# Mutations in an antibody Fv directed at a Bacillus group-specific protein

The target was group-specific protein from Bacillus: MNSEKSEMGIHTKKMIKSLEQKMAFCVKVVFKSIRNDEEKKINEVIHNSISDINMMLSLIETYMKVEKESTKELKQLQKKLIQTRSYIEFECNKLKISI

The starting Fv, with heavy (HC) and light (LC) chains each numbered sequentially, was: VH: EVQLQQSGAELVKPGASVKLSCTASGFTFKRSFAHWVKQRPEQGLEWIGRIILSNGDTKYDPKFQGKATITADTSSNTAYLQLSSLTSEDTAVYYCARGRFMLYWGQGTTLTVSS VL: DIVLTQSQKFMSTSVGDRVSVTCKASQNILMAVAWYQQKPGQSPKALIYSAFIRDSGVPDRFTGSGSGTDFTLTISNVQSEDLAEYFCQQSRDFPYTFGGGTKLEIK

Folding the sequences together gives this model.
Amino acid sequence: MNSEKSEMGIHTKKMIKSLEQKMAFCVKVVFKSIRNDEEKKINEVIHNSISDINMMLSLIETYMKVEKESTKELKQLQKKLIQTRSYIEFECNKLKISI
Amino acid sequence: EVQLQQSGAELVKPGASVKLSCTASGFTFKRSFAHWVKQRPEQGLEWIGRIILSNGDTKYDPKFQGKATITADTSSNTAYLQLSSLTSEDTAVYYCARGRFMLYWGQGTTLTVSS
Amino acid sequence: DIVLTQSQKFMSTSVGDRVSVTCKASQNILMAVAWYQQKPGQSPKALIYSAFIRDSGVPDRFTGSGSGTDFTLTISNVQSEDLAEYFCQQSRDFPYTFGGGTKLEIK
């Protein structure tokens, strides 16, 4: 069979790209809501975005265990997600919004 | 659309005080922020401080502690910058920037401190 | 204080080109970065906030990227009206600070 390793790499790359797009979407939704002072939506958007990021972190952790895959790219994405969560939490503290 | 109008140019003598204003018109945000920024050609942009209009909470760059006092009048949606004990180093253009992310900028107020 | 370094003080480019303005922070500032354009004789105009979110009405040829310490403003398909000075600014920690600016010249 031509390269199972190559096919596994393609699945990992697609997952990383999908998660990066979801992460960017979380940031955009939260900060556009804050920027526009969308008072009715801000709390919900923040909670949903934090929940989504935590789910993505859990997904990466499970994927690395089950597939025994711990690539540099997966660890970098994990770092980015943690930093993104920290940034959202930082801006929530400035608004005095509990998470 | 939010529009920011700053008070006019000031020519003042050393040792005096001045109070600059920045009024927002259009729809106002409940969590309104006002920032003051100093610009001199050789020094670039310097953040002075900010006030949260709804509760009067302020933060200052330590360099401007004692020099600058930022206040607000929530009913008129106006922020103020008072500069005291003026020297030639205070000659600059002063901008107000409004909003949490400093996305709205006034036209600037030129302050000249000259004997 | 968090120092923002824009290593290129002056850049020259041509209409239609792609140019990147860099900003390096002295410590991790998450994504708390904004980019401003200042044309001669005008006040600063906001382009980007939260490292990559374009402000309303800003052309999509302006994009922001980066997180942590390294940030980039990219202008694709440069237009003659993009002649300006570009500043980064951090809002991670007080006092807020600006980069020294990058003057973009268009041939």
């Amino acid at each position: 069979m031509n390269s199972e390793k190559s096919e596994m790499g393609i699945h990992t790359k697609k997952m990383i790209k999908s998660l990066e797009q979801k992460m960017a979407f979380c940031v955009k939704v939260v900060f556009k809501s804050i920027r526009n002072d969308e008072e009715k939506k801000i709390n919900e958007v923040i909670h949903n975005s934090i929940s989504d990021i935590n789910m993505m972190l859990s997904l990466i952790e499970t994927y690395m265990k089950v597939e025994k895959e711990s690539t540099k790219e997966l660890k970098q994405l994990q770092k980015k997600l943690i930093q993104t969560r920290s940034y959202i939490e930082f801006e929530c503290n400035k608004l005095k919004i509990s998470i | 659309e939010v529009q920011l109008q700053q008070s006019g140019a000031e020519l003042v003598k050393p040792g005096a005080s001045v109070k600059l204003s920045c009024t927002a018109s259009g729809f106002t945000f409940k969590r309104s922020f006002a920032h003051w920024v100093k610009q001199r050609p050789e020094q670039g942009l310097e953040w002075i401080g900010r006030i949260i209009l709804s509760n009067g909470d302020t933060k200052y760059d330590p360099k401007f502690q004692g020099k600058a006092t930022i206040t607000a009048d929530t009913s008129s949606n106006t922020a103020y910058l008072q500069l005291s004990s003026l020297t030639s180093e205070d000659t600059a253009v002063y901008y107000c920037a409004r909003g949490r992310f400093m996305l709205y900028w006034g036209q600037g107020t030129t302050l000249t401190v000259s004997s | 204080d968090i120092v923002l370094t824009q290593s290129q003080k002056f850049m020259s480019t041509s209409v239609g080109d792609r140019v990147s303005v860099t900003c390096k922070a002295s410590q991790n500032i998450l994504m708390a970065v904004a980019w401003y354009q200042q044309k001669p004789g005008q006040s600063p105009k906001a382009l980007i906030y939260s490292a990559f979110i374009r402000d309303s009405g800003v052309p999509d040829r302006f994009t922001g990227s980066g997180s942590g310490t390294d940030f980039t403003l990219t202008i694709s398909n440069v237009q003659s009206e993009d002649l300006a000075e570009y500043f980064c600014q951090q809002s991670r920690d007080f006092p807020y600070t600006f980069g020294g600016g990058t003057k973009l010249e268009i041939k």

All structures and binding outcomes described here were computed, and none was measured.

1. The predicted consequence of HC F29N with LC M31D was weaker binding. HC F29 had rested against target N36 and D37, and the smaller asparagine reached only D37. LC D31 kept methionine's packing on target Y87, adding a backbone hydrogen bond to it and a salt bridge to target K80. These new bonds may not have repaid the lost hydrophobic surface and the cost of desolvating a carboxylate.

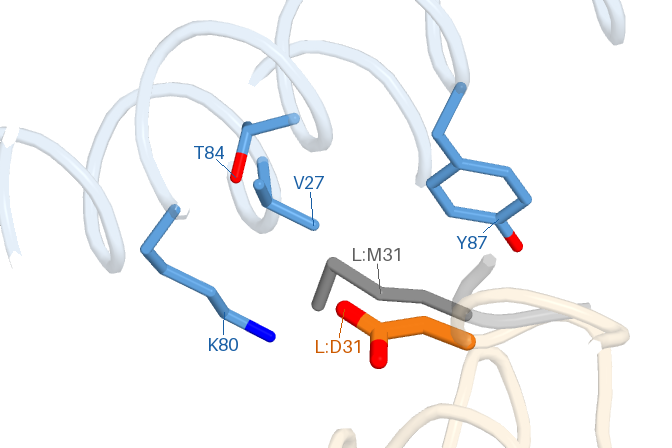
LC M31D is shown with the old side chain in gray, the new one in orange, and target V27, K80, T84 and Y87 in blue. Only one of the repeated predictions is pictured each time, with dashes for its possible hydrogen bonds; the text follows the consensus of the predictions, so the two can differ.

2. With LC Y49K and D55Y in place, the parent sequence remained by far the better predicted binder. LC Y49 had lain against target F31 and R35, while LC D55 formed a salt bridge with that arginine. The mutant could not be placed reliably, possibly because it both removed a counterion and brought a positive charge near target R35.

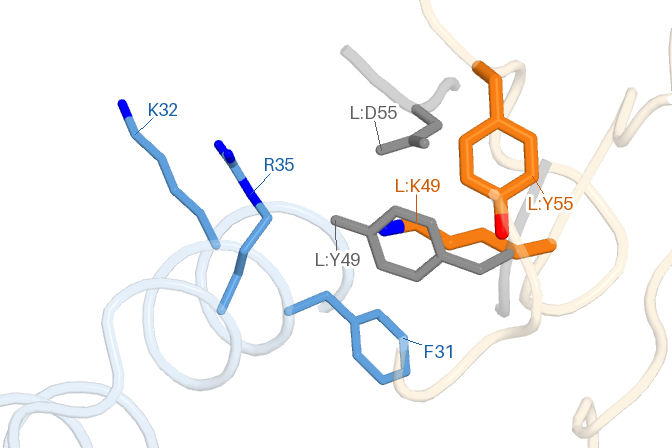
LC Y49K and D55Y are shown with target F31, K32 and R35.

3. The mutant bearing HC R31K and LC M31L was predicted to bind about as well as the parent sequence, which was retained. HC R31 had paired with target D37, whereas lysine only grazed target E39. LC L31 kept the contact with target Y87 and also reached target V27. Added hydrophobic packing may have offset the lost salt bridge.

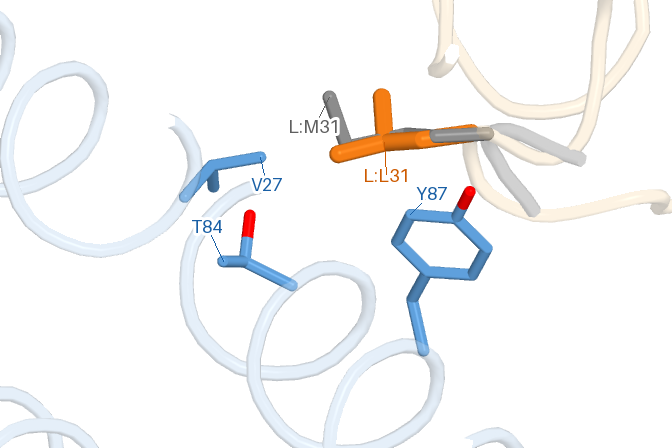
LC M31L is shown with target V27, T84 and Y87.

4. When LC N28S and S91A were made, predicted binding went down. LC N28 had hydrogen-bonded to target Q83, and LC S91 had lightly touched target F90 and K94. No dependable model of the complex emerged. Serine may have been too short to replace the amide, although loss of the LC S91 hydroxyl could also have mattered.

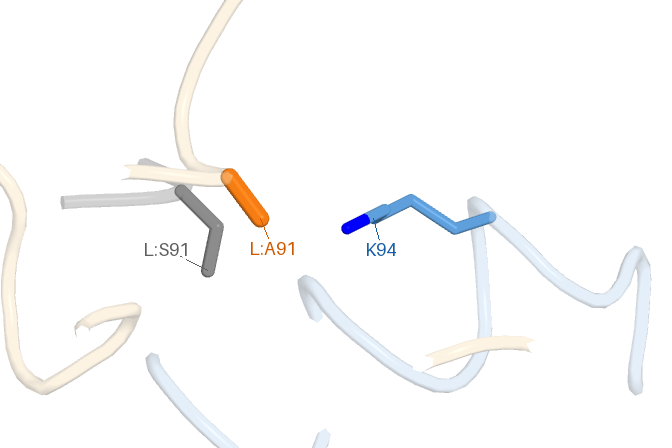
LC S91A is shown with target K94.

5. The computed consequence of LC I53D with D55W was much weaker binding. LC I53 had nestled among target V27, K28, F31 and K32, and LC D55 had paired with target R35. The mutant's position was uncertain, but aspartate would be a poor partner for valine and phenylalanine, and tryptophan could not preserve the salt bridge.

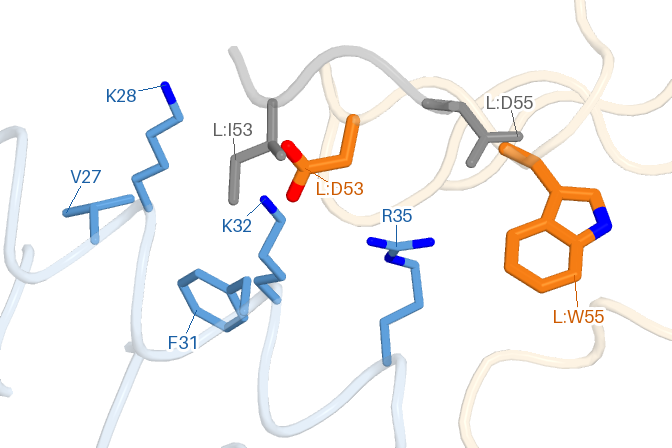
LC I53D and D55W are shown with target V27, K28, F31, K32 and R35.

6. Once HC F101R and LC F52M were introduced, the parent sequence was expected to be much the better binder. HC F101 had contacted target F31, I34 and R35, and LC F52 had covered target A24, V27 and K28. No clear binding mode was found. A cation on a largely hydrophobic patch beside target R35 was a plausible cause, though the two mutations were not separated.

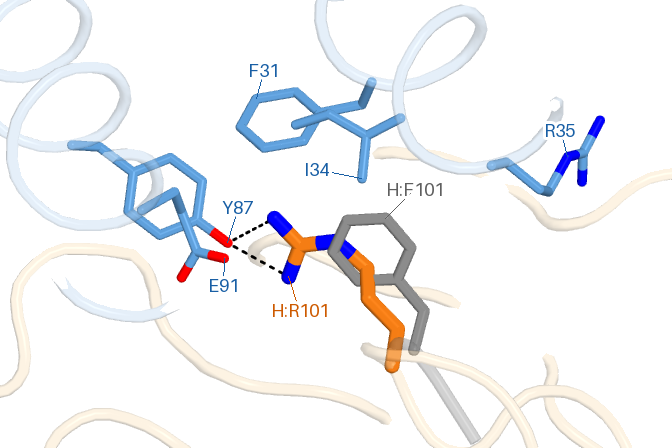
HC F101R is shown with target F31, I34, R35, Y87 and E91.

7. The mutant carrying LC M31V and F52Y was predicted to bind far worse than the parent sequence. The original side chains had met target Y87 and the patch around target V27, respectively, and their replacements could not be located with confidence. Valine may have lacked the necessary reach, or the tyrosine hydroxyl may have fitted poorly against nonpolar surface.

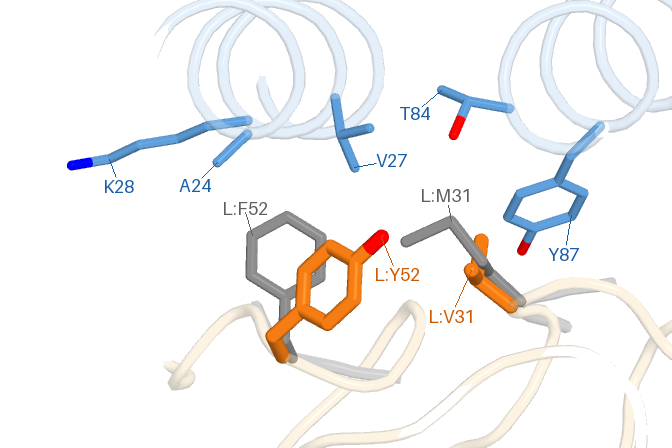
LC M31V and F52Y are shown with target A24, V27, K28, T84 and Y87.

8. When HC Y104E and LC I53W were made, computed binding fell steeply. HC Y104 had hydrogen-bonded to target R35, and LC I53 had sat against the helix bearing target V27 and F31. The modelled complex was unreliable. The indole may have been too bulky for the isoleucine's site, and any attraction between glutamate and target R35 was apparently insufficient to compensate.

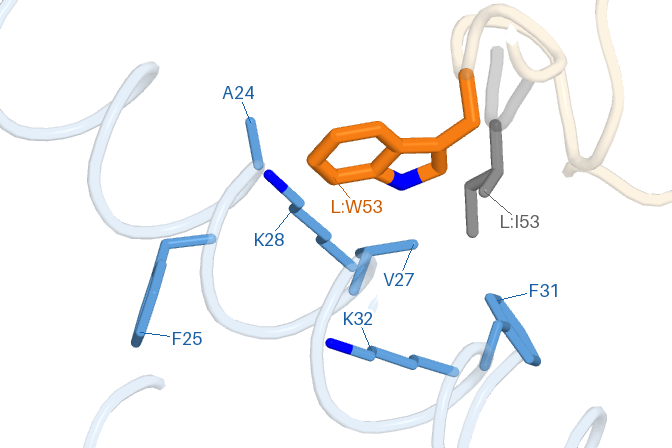
LC I53W is shown with target A24, F25, V27, K28, F31 and K32.

9. The predicted result of LC A32G with Y49T was greatly weakened binding. LC A32 had only brushed target Y87, while LC Y49 had leaned on target F31 and R35. With no trustworthy structure, the cause remained open: glycine may have loosened its loop, or β-branched threonine may have fitted badly beside target F31.

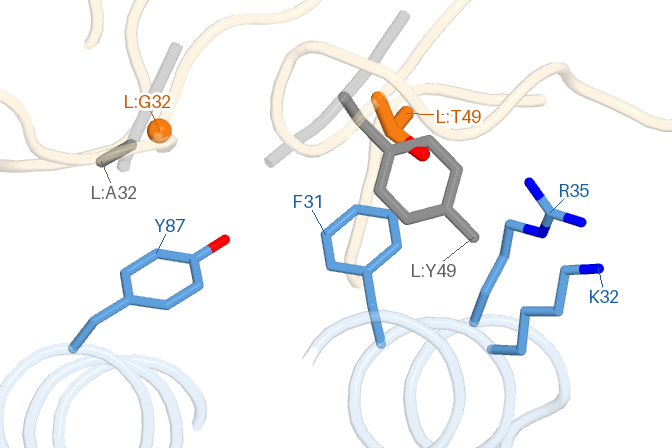
LC A32G and Y49T are shown with target F31, K32, R35 and Y87.

10. With LC R54Q and D93S in place, the parent sequence was outperformed in predicted binding, and this mutant became the new parent. Each mutation replaced a charge with a neutral polar group, but neither position touched the target consistently before or after. Elsewhere, LC A32 settled against target Y87 and LC I53 lost contact with target F31. These changes did not explain the gain.

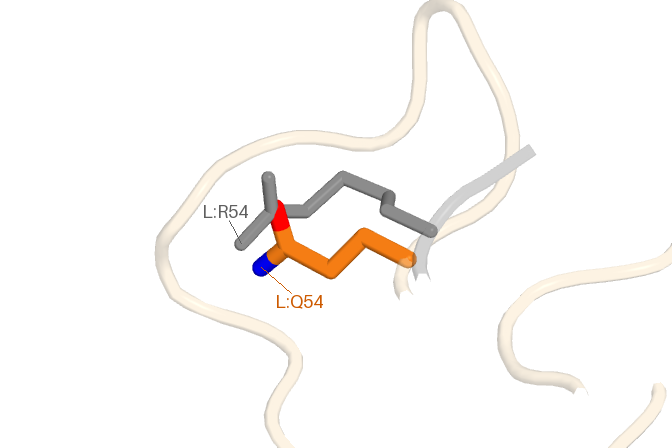
LC R54Q is shown, with no target residue near enough to draw.

11. The mutant bearing HC L103I and LC L30K was expected to bind worse than the parent sequence. HC I103 preserved leucine's packing on target R35. LC L30 had spanned target S86, Y87 and F90, but lysine retained only Y87, suggesting that this aromatic surface suited a nonpolar partner better. The Fv also shifted, and HC R100 replaced HC R31 in the salt bridge to target D37.

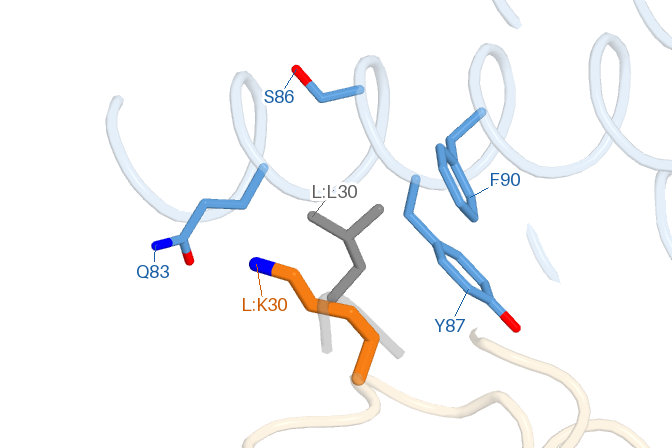
LC L30K is shown with target Q83, S86, Y87 and F90.

12. When LC N28H and D55L were made, predicted binding declined. LC N28 only skimmed target Q83 in this parent, as did histidine. LC L55 gave up the salt bridge to target R35 and found no lasting contact, while LC Y49 switched from packing against that arginine to hydrogen bonding with it. The missing ion pair seemed the likelier cause.

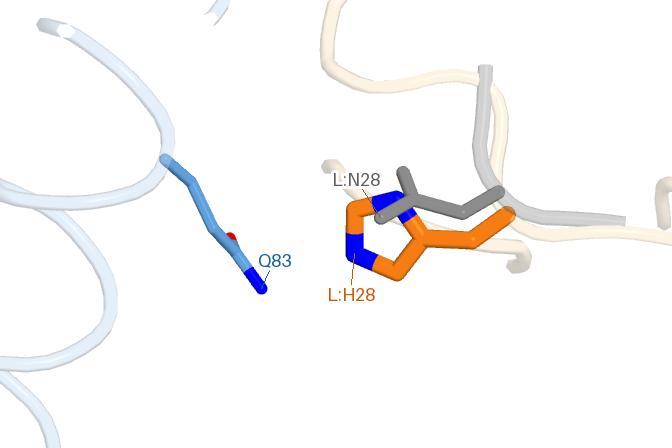
LC N28H is shown with target Q83.

13. The computed consequence of LC M31L with F52L was stronger binding, and both were carried forward. LC L31 added target V27 to methionine's contacts with target T84 and Y87. LC L52 kept target A24 and V27 but released K28. Nearby, LC S50 and I53 gained packing on target F31, and LC L30 exchanged target F90 for Q83. The two leucines may have seated the loops better against the helices. Since mutant 3 also contained LC M31L and merely matched its parent, that mutation alone could not be credited.

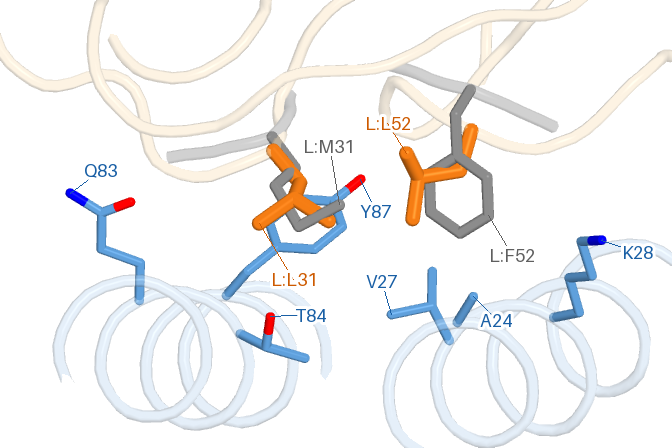
LC M31L and F52L are shown with target A24, V27, K28, Q83, T84 and Y87.

14. Once LC L31Y and Y49E were introduced, the parent sequence was the better predicted binder by a wide margin. LC L31 had fitted among target V27, T84 and Y87, and LC Y49 had adjoined target F31 and R35. No convincing arrangement was obtained for the mutant. Tyrosine may have crowded the leucine's site, or glutamate may have held its charge in an unfavorable spot.

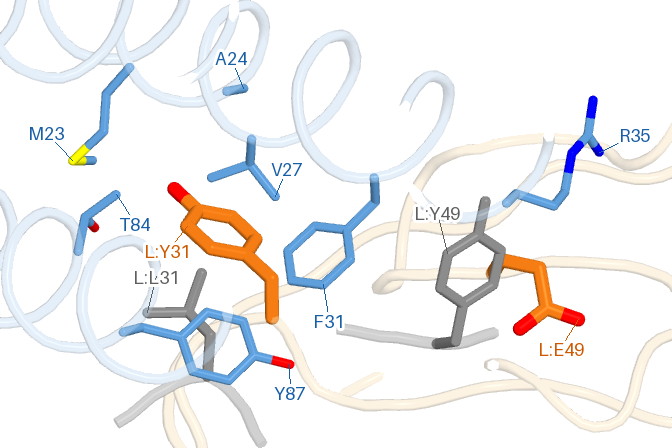
LC L31Y and Y49E are shown with target residues including V27, F31, R35, T84 and Y87.

15. The mutant carrying HC F33A and L53I was predicted to bind about as well as the parent sequence, which was kept. Neither position engaged the target steadily in either form, which probably explained why even removal of an aromatic ring was tolerated. HC R100 lost its packing on target K94 at no evident cost.

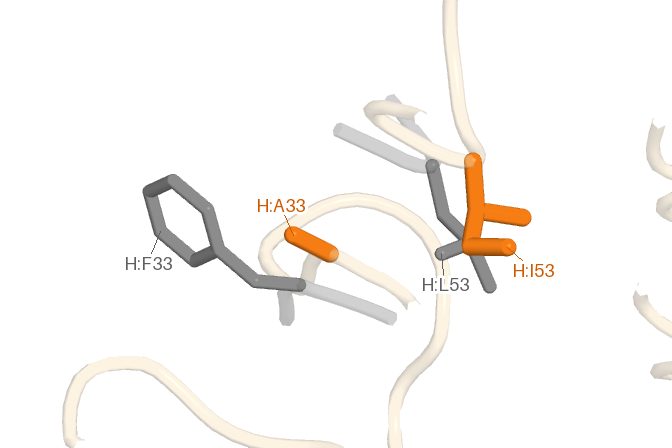
HC F33A and L53I are shown, with no target residue near enough to draw.

16. When HC S32D and LC Y49D were made, predicted binding went up, and the mutant became the parent sequence. HC position 32 had no stable target contact as either residue. LC D49 still touched target F31 but, unlike tyrosine, did not pack against target R35, which also lost its hydrogen bond to HC Y104. LC N28 regained its hydrogen bond to target Q83. The contacts gave no clear explanation, although added negative charge may have complemented the target's basic residues at longer range.

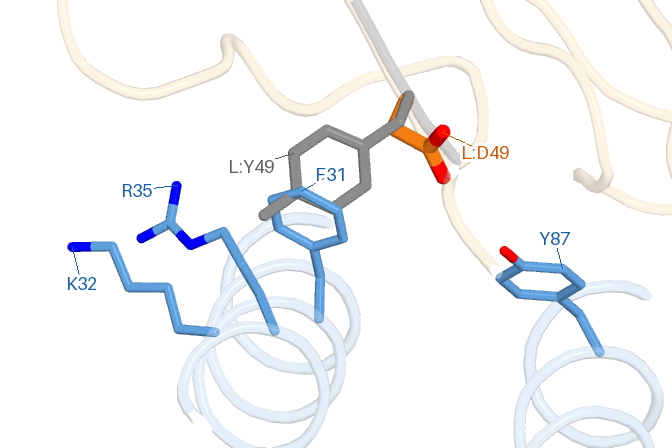
LC Y49D is shown with target F31, K32, R35 and Y87.

17. The predicted effect of LC L31R with S50G was a large loss of binding. LC L31 had contacted target V27, Q83, T84 and Y87, while LC S50 both touched and hydrogen-bonded to that tyrosine. The mutant's orientation was unresolved. Arginine probably brought too much length and charge to the site, and glycine removed the serine hydroxyl.

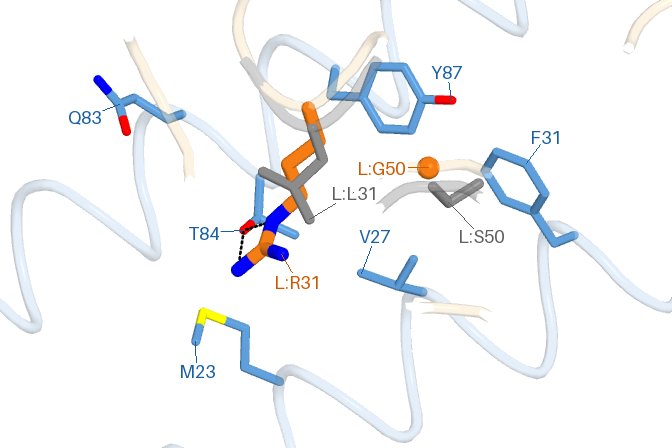
LC L31R and S50G are shown with target M23, V27, F31, Q83, T84 and Y87.

The best design overall was mutant 16, which combined HC S32D with LC M31L, Y49D, F52L, R54Q and D93S. Its interface was modelled with confidence, and it was predicted to bind far better than the starting Fv.

Its sequence was: VH: EVQLQQSGAELVKPGASVKLSCTASGFTFKRDFAHWVKQRPEQGLEWIGRIILSNGDTKYDPKFQGKATITADTSSNTAYLQLSSLTSEDTAVYYCARGRFMLYWGQGTTLTVSS VL: DIVLTQSQKFMSTSVGDRVSVTCKASQNILLAVAWYQQKPGQSPKALIDSALIQDSGVPDRFTGSGSGTDFTLTISNVQSEDLAEYFCQQSRSFPYTFGGGTKLEIK

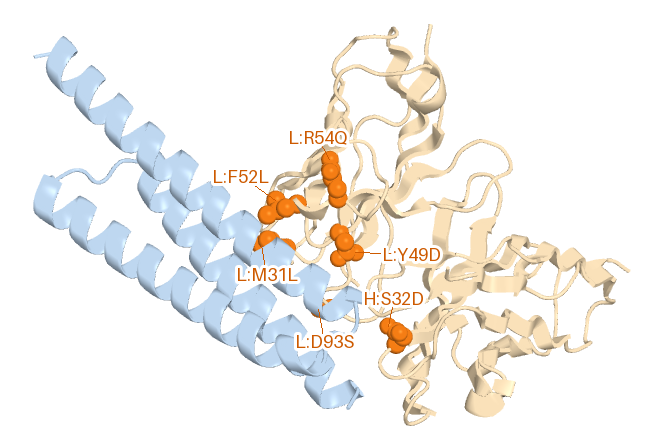
The final complex is shown with the target in pale blue, the binder in pale orange, and side chains that differ from the start as orange spheres.

The predictions favored a binder that covered the helical surface around target V27, F31 and Y87 with mostly hydrophobic side chains. In the final model, leucines at LC 30, 31 and 52 and isoleucine at LC 53 supplied the aliphatic packing, while HC F101 and L103 met target F31 and R35. Small residues, LC A32 and S50, lay against target Y87, and hydrogen bonds joined LC S50 to that tyrosine and LC N28 to target Q83. The long side chains of HC R100 and LC R92 extended the packing to target K94, L95 and F90.

Near target R35, the predictions favored keeping aspartate at LC 55, although its salt bridge was not among the final contacts. At LC 49, aspartate accompanied a gain, whereas glutamate, threonine and lysine accompanied large losses. The predictions also argued against charged residues at LC 30, 31 and 53 or HC 101, large aromatics at LC 31 and 53, and glycine at LC 32 and 50. Because every mutant carried two mutations, each of these single-position preferences remained an inference.